User: The target is small ribosomal subunit protein bS18 from Gemmataceae, possibly just one domain of it: MQPKKLRRHRHLQCRYCTKQGCPRPAFVDYKDVANLKKMMTSNAKLFGRKRSGLCATYQRAMAEAVKRARFMGLLPYVGE

The starting binder is a nanobody: QVQLVESGGGLVQAGGSLRLSCTASGRTSNIDIVAWFRQAPGKERDRVSAITISSGTTWYHDSVKGRFTISRDNAKNTVYLQMNSLKPEDTAVYYCAALVDDDDDPFSSETYWGQGTQVTVSS

Folding the sequences together gives this model.
Amino acid sequence: MQPKKLRRHRHLQCRYCTKQGCPRPAFVDYKDVANLKKMMTSNAKLFGRKRSGLCATYQRAMAEAVKRARFMGLLPYVGE
Amino acid sequence: QVQLVESGGGLVQAGGSLRLSCTASGRTSNIDIVAWFRQAPGKERDRVSAITISSGTTWYHDSVKGRFTISRDNAKNTVYLQMNSLKPEDTAVYYCAALVDDDDDPFSSETYWGQGTQVTVSS
């Protein structure tokens, strides 16, 4: 069985973006740990953009949310 | 590059109120988030509350939600923790901490801690 692949811009793979663009201002809630973990390896490393599928703006917002969650002790630092 | 000074601690009876202040000096423009932590004798340090400086978004530990309020005064580089309906189990040293972004590396940040202020709630 072949998976169906749509020819589309990387932004259409971004779960925050629509055909009309990506919502602004970009926001990712650092308190929503389950959401952050979806974009992370088992070693608590944030996925790169190829793997995450996020647009540049939301990749940056996700990274900032992860920094905040680590600071708050809600997520481990890499290799912890 | 950033110094944090807590104030406002003291002795108070159960049911009382205190307001803690955390004043930042130095390179304060890079402060991303400020949080209050507390540590009771013989226990690990615990999260209390946090505020994201750019957005004003707040977070509260369930044990203090509805009783504590975090706020900021950006003109004074000060974050406040208003503590109402205090209980003996709130007794701890309260620490202010800040996550500060690095000027030279947008993916790097450092954590700075204040000296702590004692809060004692008597029954």
């Amino acid at each position: 069985m072949q998976p169906k692949k749509l020819r589309r811009h990387r932004h259409l793979q971004c779960r925050y973006c629509t055909k009309q663009g990506c919502p602004r201002p970009a926001f990712v809630d650092y308190k929503d740990v389950a959401n952050l973990k979806k974009m992370m390896t088992s070693n608590a490393k944030l996925f790169g953009r190829k793997r995450s599928g996020l647009c540049a703006t939301y990749q940056r917002a996700m990274a900032e949310a992860v920094k905040r969650a680590r600071f708050m002790g809600l997520l481990p630092y890499v290799g912890e | 590059q950033v110094q944090l000074v807590e104030s406002g601690g003291g002795l108070v009876q159960a049911g009382g109120s205190l307001r803690l202040s955390c004043t930042a000096s130095g390179r304060t423009s890079n402060i991303d988030i400020v949080a209050w932590f507390r540590q009771a004798p013989g226990k690990e340090r615990d999260r209390v509350s946090a505020i994201t400086i750019s957005s004003g978004t707040t977070w509260y530990h369930d044990s203090v939600k509805g009783r504590f309020t975090i706020s900021r005064d950006n003109a004074k580089n000060t974050v406040y923790l208003q503590m109402n309906s205090l209980k003996p189990e709130d007794t701890a040293v309260y620490y202010c901490a800040a996550l500060v972004d690095d000027d030279d590396d947008p993916f790097s940040s450092e954590t700075y801690w204040g000296q702590g202020t004692q809060v004692t709630v008597s029954s």

Where do they meet?

Advisor: All structures and binding outcomes here come from computation, with nothing measured experimentally. Numbering runs sequentially along each chain, without an antibody scheme. The nanobody covers a target helix bearing K67, R68, F71 and M72, along with loop residues Y30, K31, G73 and L74. Binder I33, A35, A50, W59, A97, L99 and T111 pack against this surface, as does framework R47, while D32 and D101 form salt bridges. This design is our reference until another outranks it.

User: How should S29F in CDR1 with T52L in CDR2 rank against the reference?

Advisor: About level in predicted binding, so neither change is kept. Position 29 has no steady contact with either side chain. Position 52 only grazes the target, at Y30 and R68 before, at Y30 and M72 after. The pose shifts, trading some contacts for others, but the added hydrophobic bulk finds little to rest on.

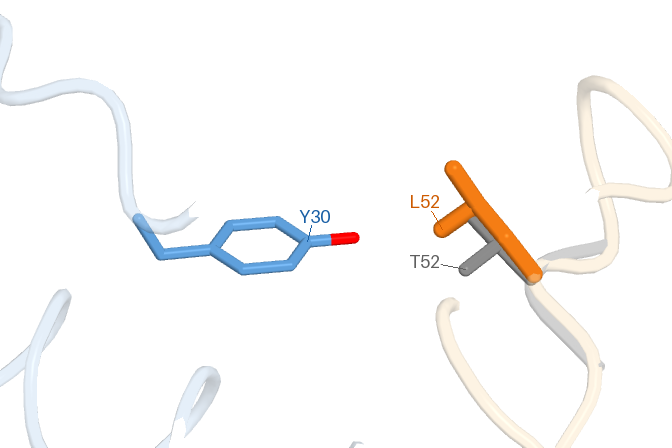
T52L near target Y30, with the old binder laid onto the new pose, the old side chain gray, the new one orange and target residues blue. In every panel, a dashed line is a polar contact in that particular model; the text goes by what most predictions agree on, which may be fewer bonds.

User: Does A50V in CDR2 hurt binding?

Advisor: Yes, it is predicted to hurt badly. A50 packs against target M72, and with valine the binder has no reliable placement. The space there may be too tight for a branched side chain.

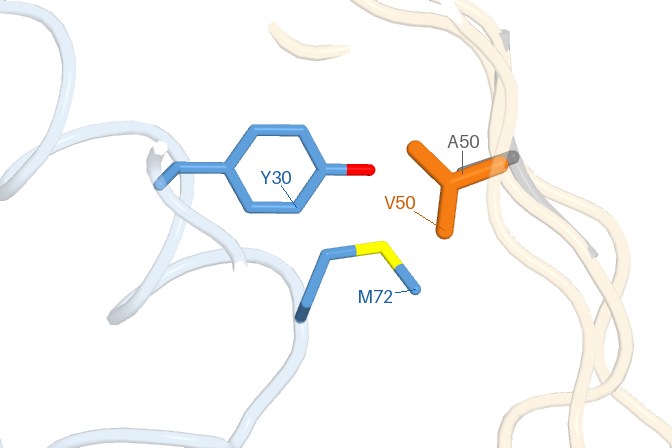
A50V laid onto the reference pose, with target Y30 and M72.

User: Is binding better after F107Y in CDR3, or not?

Advisor: Better, the prediction says, and this becomes the reference. The phenylalanine makes no lasting contact, whereas tyrosine hydrogen-bonds to the backbone of target A26 and packs against A26, T57, R60 and A61. Its hydroxyl plausibly anchors the ring on this second patch. The pose also shifts, bringing binder F37 against target F71 and rearranging the contacts of binder R47.

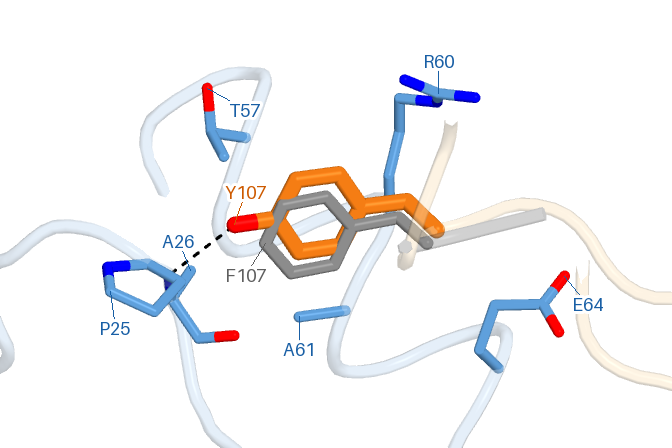
F107Y with target A26, T57, R60 and A61, the old binder laid onto the new pose.

User: Where does L99G in CDR3 rank?

Advisor: Far below the reference in the prediction. L99 lies against target K67, R68 and F71, and the glycine variant yields no dependable pose. Removing the side chain probably uncovers part of the hydrophobic core, and may loosen the loop too.

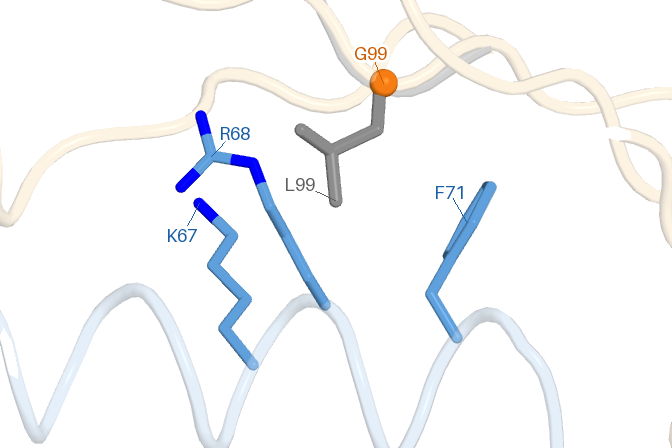
L99G laid onto the reference pose, with target K67, R68 and F71.

User: Do T52D and T57F together, both in CDR2, hurt binding?

Advisor: No, they are predicted to help, and both join F107Y in the reference. Position 52 trades packing on target M72 for a hydrogen bond to Y30. Binder T57 only brushes M72, but F57 spreads across K31, M72 and L74, a largely nonpolar surface suited to a ring. A few contacts elsewhere drop away, and this design cannot divide the credit between the changes.

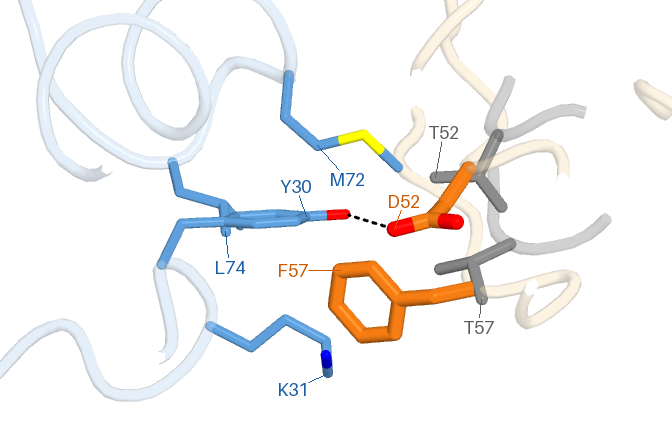
T52D and T57F with target Y30, K31, M72 and L74.

User: Is binding better with A98Q and L99I in CDR3?

Advisor: No, it is predicted to be much worse. In the reference, A98 just reaches target F71, and L99 packs against R68 and F71. The variant has no convincing pose. Glutamine's bulk or isoleucine's different branching could disturb that fit, but either or both may be responsible.

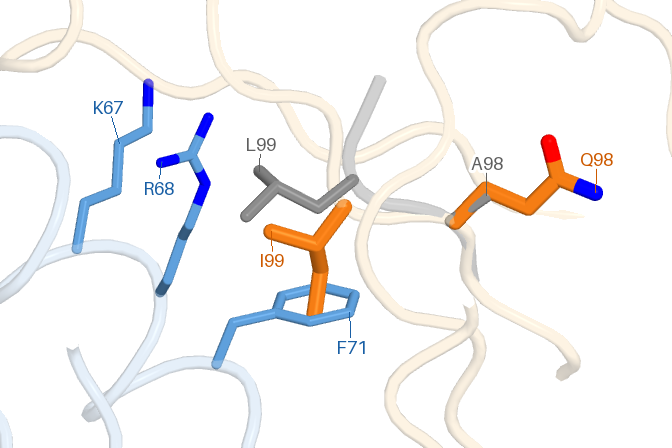
A98Q and L99I laid onto the reference pose, with target K67, R68 and F71.

User: How does D32E in CDR1 compare with the reference?

Advisor: Its predicted binding is about level, so D32 stays. The aspartate's salt bridge with target R68 fades to a glancing contact with the longer glutamate, and binder D101 comes near the like-charged target E64. That particular bridge seems to matter little.

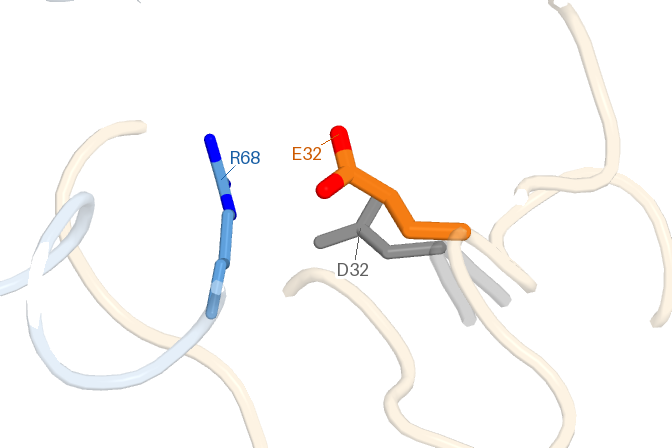
D32E beside target R68.

User: Does A35F in CDR1 hurt?

Advisor: Yes, severely, according to the model. A35 sits against target F71, and phenylalanine leaves no trustworthy pose. The alanine probably leaves room for the target's ring, which a second ring would crowd.

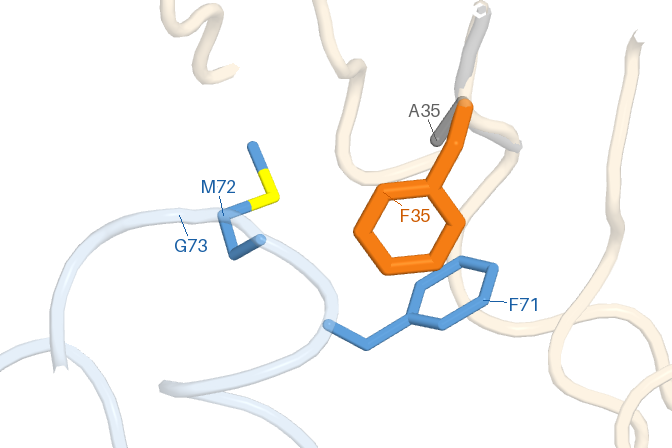
A35F laid onto the reference pose, with target F71, M72 and G73.

User: Is binding better after A50M in CDR2?

Advisor: No, the predicted binding is far worse. Alanine's packing on target M72 gives way to an uncertain pose. Flexible methionine fares as poorly as branched valine, suggesting that size is the limit here.

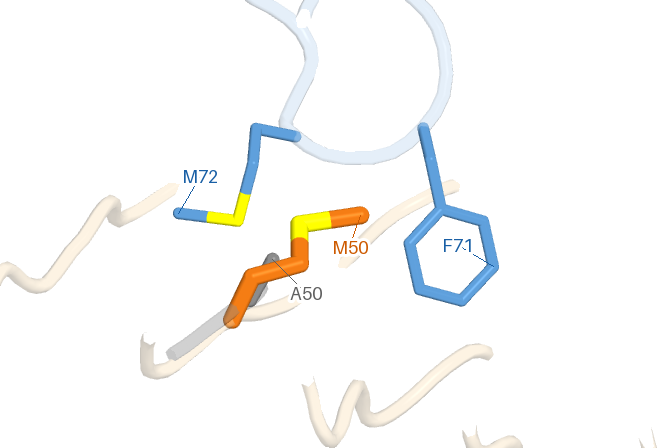
A50M with target F71 and M72.

User: Where should F57R in CDR2 be ranked?

Advisor: Below the reference in predicted binding. Arginine still packs against target K31 but loses M72 and L74, and contacts gained by binder D52, L99 and S109 do not compensate. A charged side chain seems a poor cover for those nonpolar residues, particularly next to a lysine.

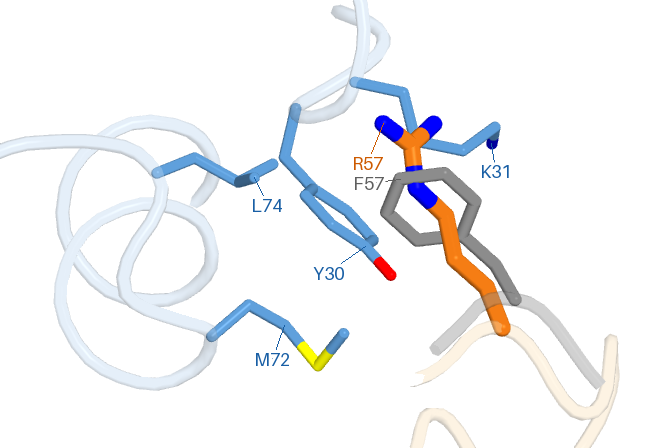
F57R with target Y30, K31, M72 and L74.

User: Do W59N in CDR2 and A97L in CDR3 hurt binding?

Advisor: Yes, the predicted loss is large, with no credible pose left. W59 packs against target M72 and G73 and hydrogen-bonds to the G73 backbone, while A97 meets F71. Asparagine may cover too little, or leucine may crowd F71, but their effects cannot be separated.

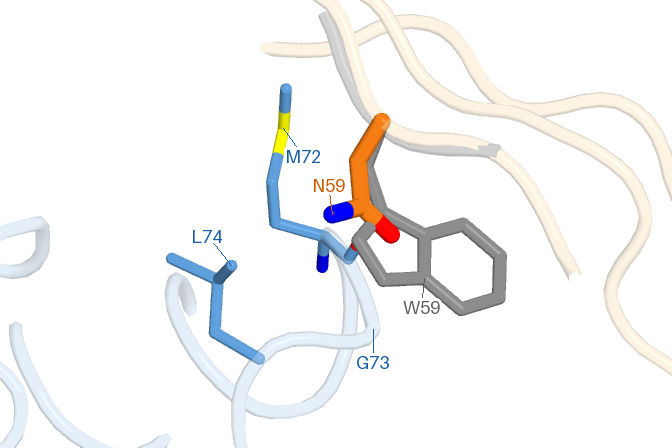
W59N laid onto the reference pose, with target M72, G73 and L74.

User: Is binding better after F57W in CDR2 and Y107R in CDR3?

Advisor: No, it is expected to be far worse. W57 keeps target M72 and L74 but loses K31. R107 lacks the tyrosine's hydrogen bond and only skims A26, T57, E64 and R68. Binder D105 also loses its salt bridge with target R60. Both patches are disturbed, so neither change alone can be blamed from this design.

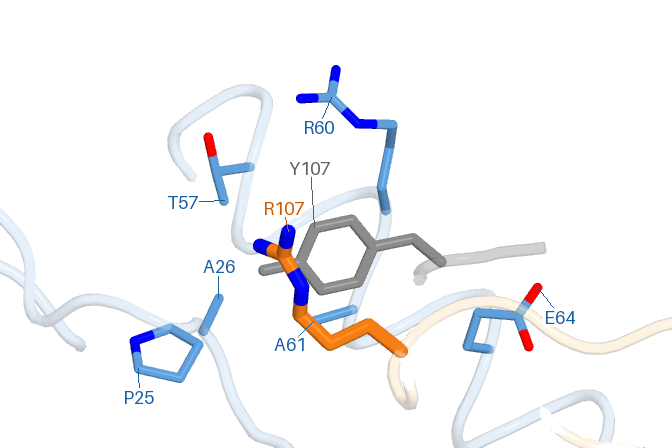
Y107R with target A26, T57, R60, A61 and E64.

User: How does S108K in CDR3 rank?

Advisor: Level with the reference in the prediction, so it is not kept. Serine and lysine both only graze target E64, and no salt bridge forms despite the opposite charges. Binder S109 gains a backbone hydrogen bond to E64, without evident benefit.

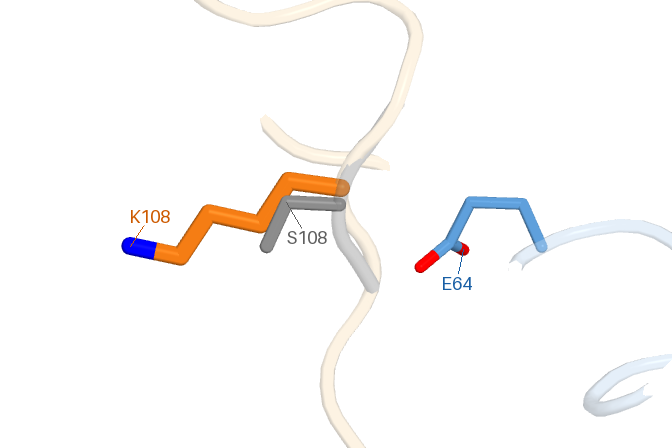
S108K beside target E64.

User: Does Y107T in CDR3 hurt binding?

Advisor: Yes, it lowers predicted binding. Threonine just brushes target E64, giving up the A26 hydrogen bond and the packing on A26, T57, R60 and A61. The bridge from binder D105 to R60 goes too. A hydroxyl apparently needs the ring's reach to be useful here.

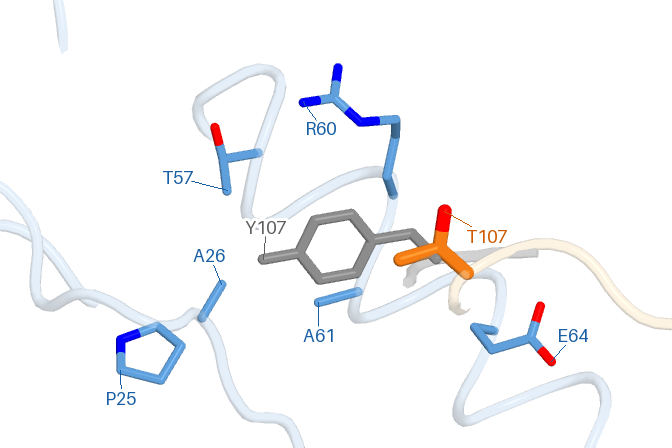
Y107T with target A26, T57, R60, A61 and E64.

User: Is binding better with F57W alone?

Advisor: No, it is predicted to be worse. This time tryptophan packs only against target K31, losing M72 and L74. In neither design does it cover all three as phenylalanine does, so the larger ring may fit awkwardly. The drop is smaller than with Y107R included, suggesting that the arginine does harm of its own.

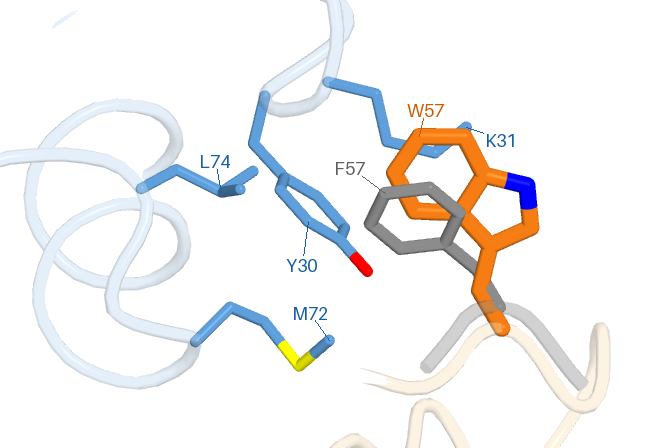
F57W with target Y30, K31, M72 and L74.

User: Where does S108T in CDR3 fall against the reference?

Advisor: About level in modelled binding, so serine stays. Threonine adds a light touch on target R60 to the one on E64, and binder D52 gains packing against Y30. As with lysine, position 108 appears too peripheral to matter much.

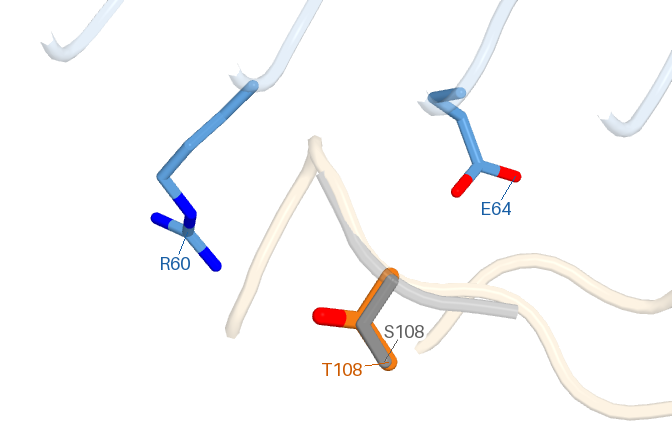
S108T with target R60 and E64.

User: Do F57A in CDR2 and Y107W in CDR3 hurt binding?

Advisor: Yes, heavily, in the prediction. A57 loses target L74 and hardly reaches K31 and M72. W107 still packs against target T57 and R60, but loses A61 and A26, including the hydrogen bond. Each change thins its own patch, though their shares of the loss are unknown.

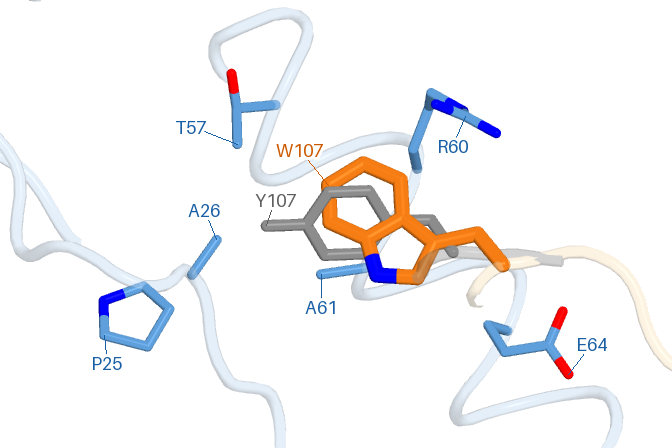
Y107W with target A26, T57, R60, A61 and E64.

User: Is binding better after D101P in CDR3?

Advisor: Better, yes, by the prediction, and it becomes the reference. D101 forms a salt bridge with target R68 in the preceding reference, while proline has no steady contact, so the contacts do not explain the gain. Proline might stiffen the loop favorably, or remove a charge that strays near target E64 in several designs.

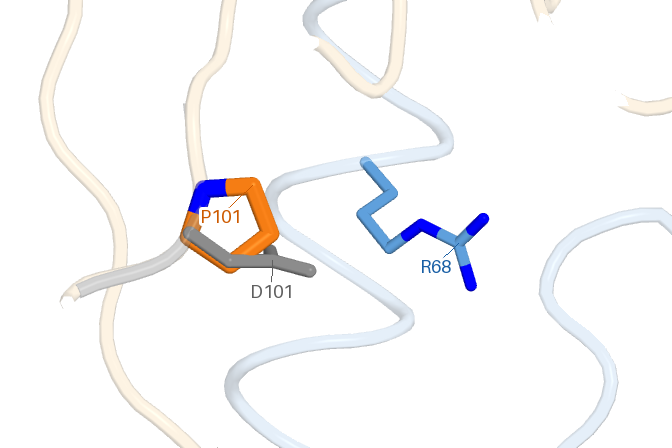
D101P beside target R68.

User: Which design is best overall?

Advisor: The one carrying T52D, T57F, D101P and F107Y. Its predicted binding is far better than the start's, with moderate confidence in the interface. Its sequence is: QVQLVESGGGLVQAGGSLRLSCTASGRTSNIDIVAWFRQAPGKERDRVSAIDISSGFTWYHDSVKGRFTISRDNAKNTVYLQMNSLKPEDTAVYYCAALVPDDDDPYSSETYWGQGTQVTVSS

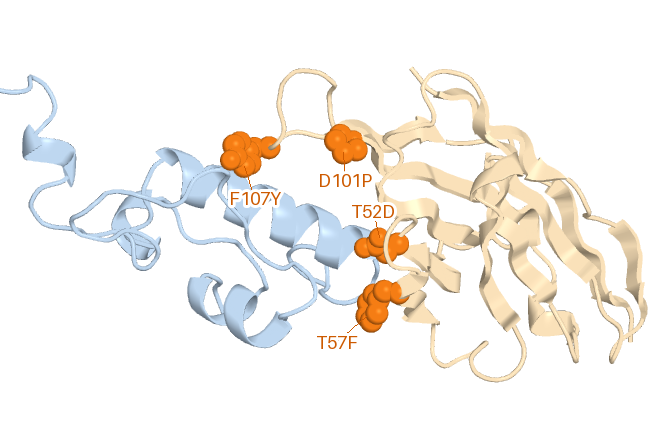
The whole final complex, target pale blue and binder pale orange, with side chains that differ from the start as orange spheres.

User: What does this target want from a binder?

Advisor: The predictions favor a close, nonpolar fit around target F71 and M72. That means small side chains at binder 35 and 50, and leucine at 99. I33, R47, W59, A97 and T111 complete this core, though none is changed in isolation.

Two aromatic residues flank it. Phenylalanine at binder 57 covers target K31, M72 and L74, and tyrosine at 107 combines packing on the helix with a hydrogen bond to the A26 backbone. Around them, binder D32 and D52 pair with target R68, D52 also bonds to Y30, D105 pairs with R60, and S109 bonds to E64 and K67. Position 108 tolerates both substitutions tried, and proline is favored over aspartate at 101.

The predictions argue against extra bulk at 35 or 50, glycine at 99, arginine or tryptophan at 57, and giving up the tyrosine at 107.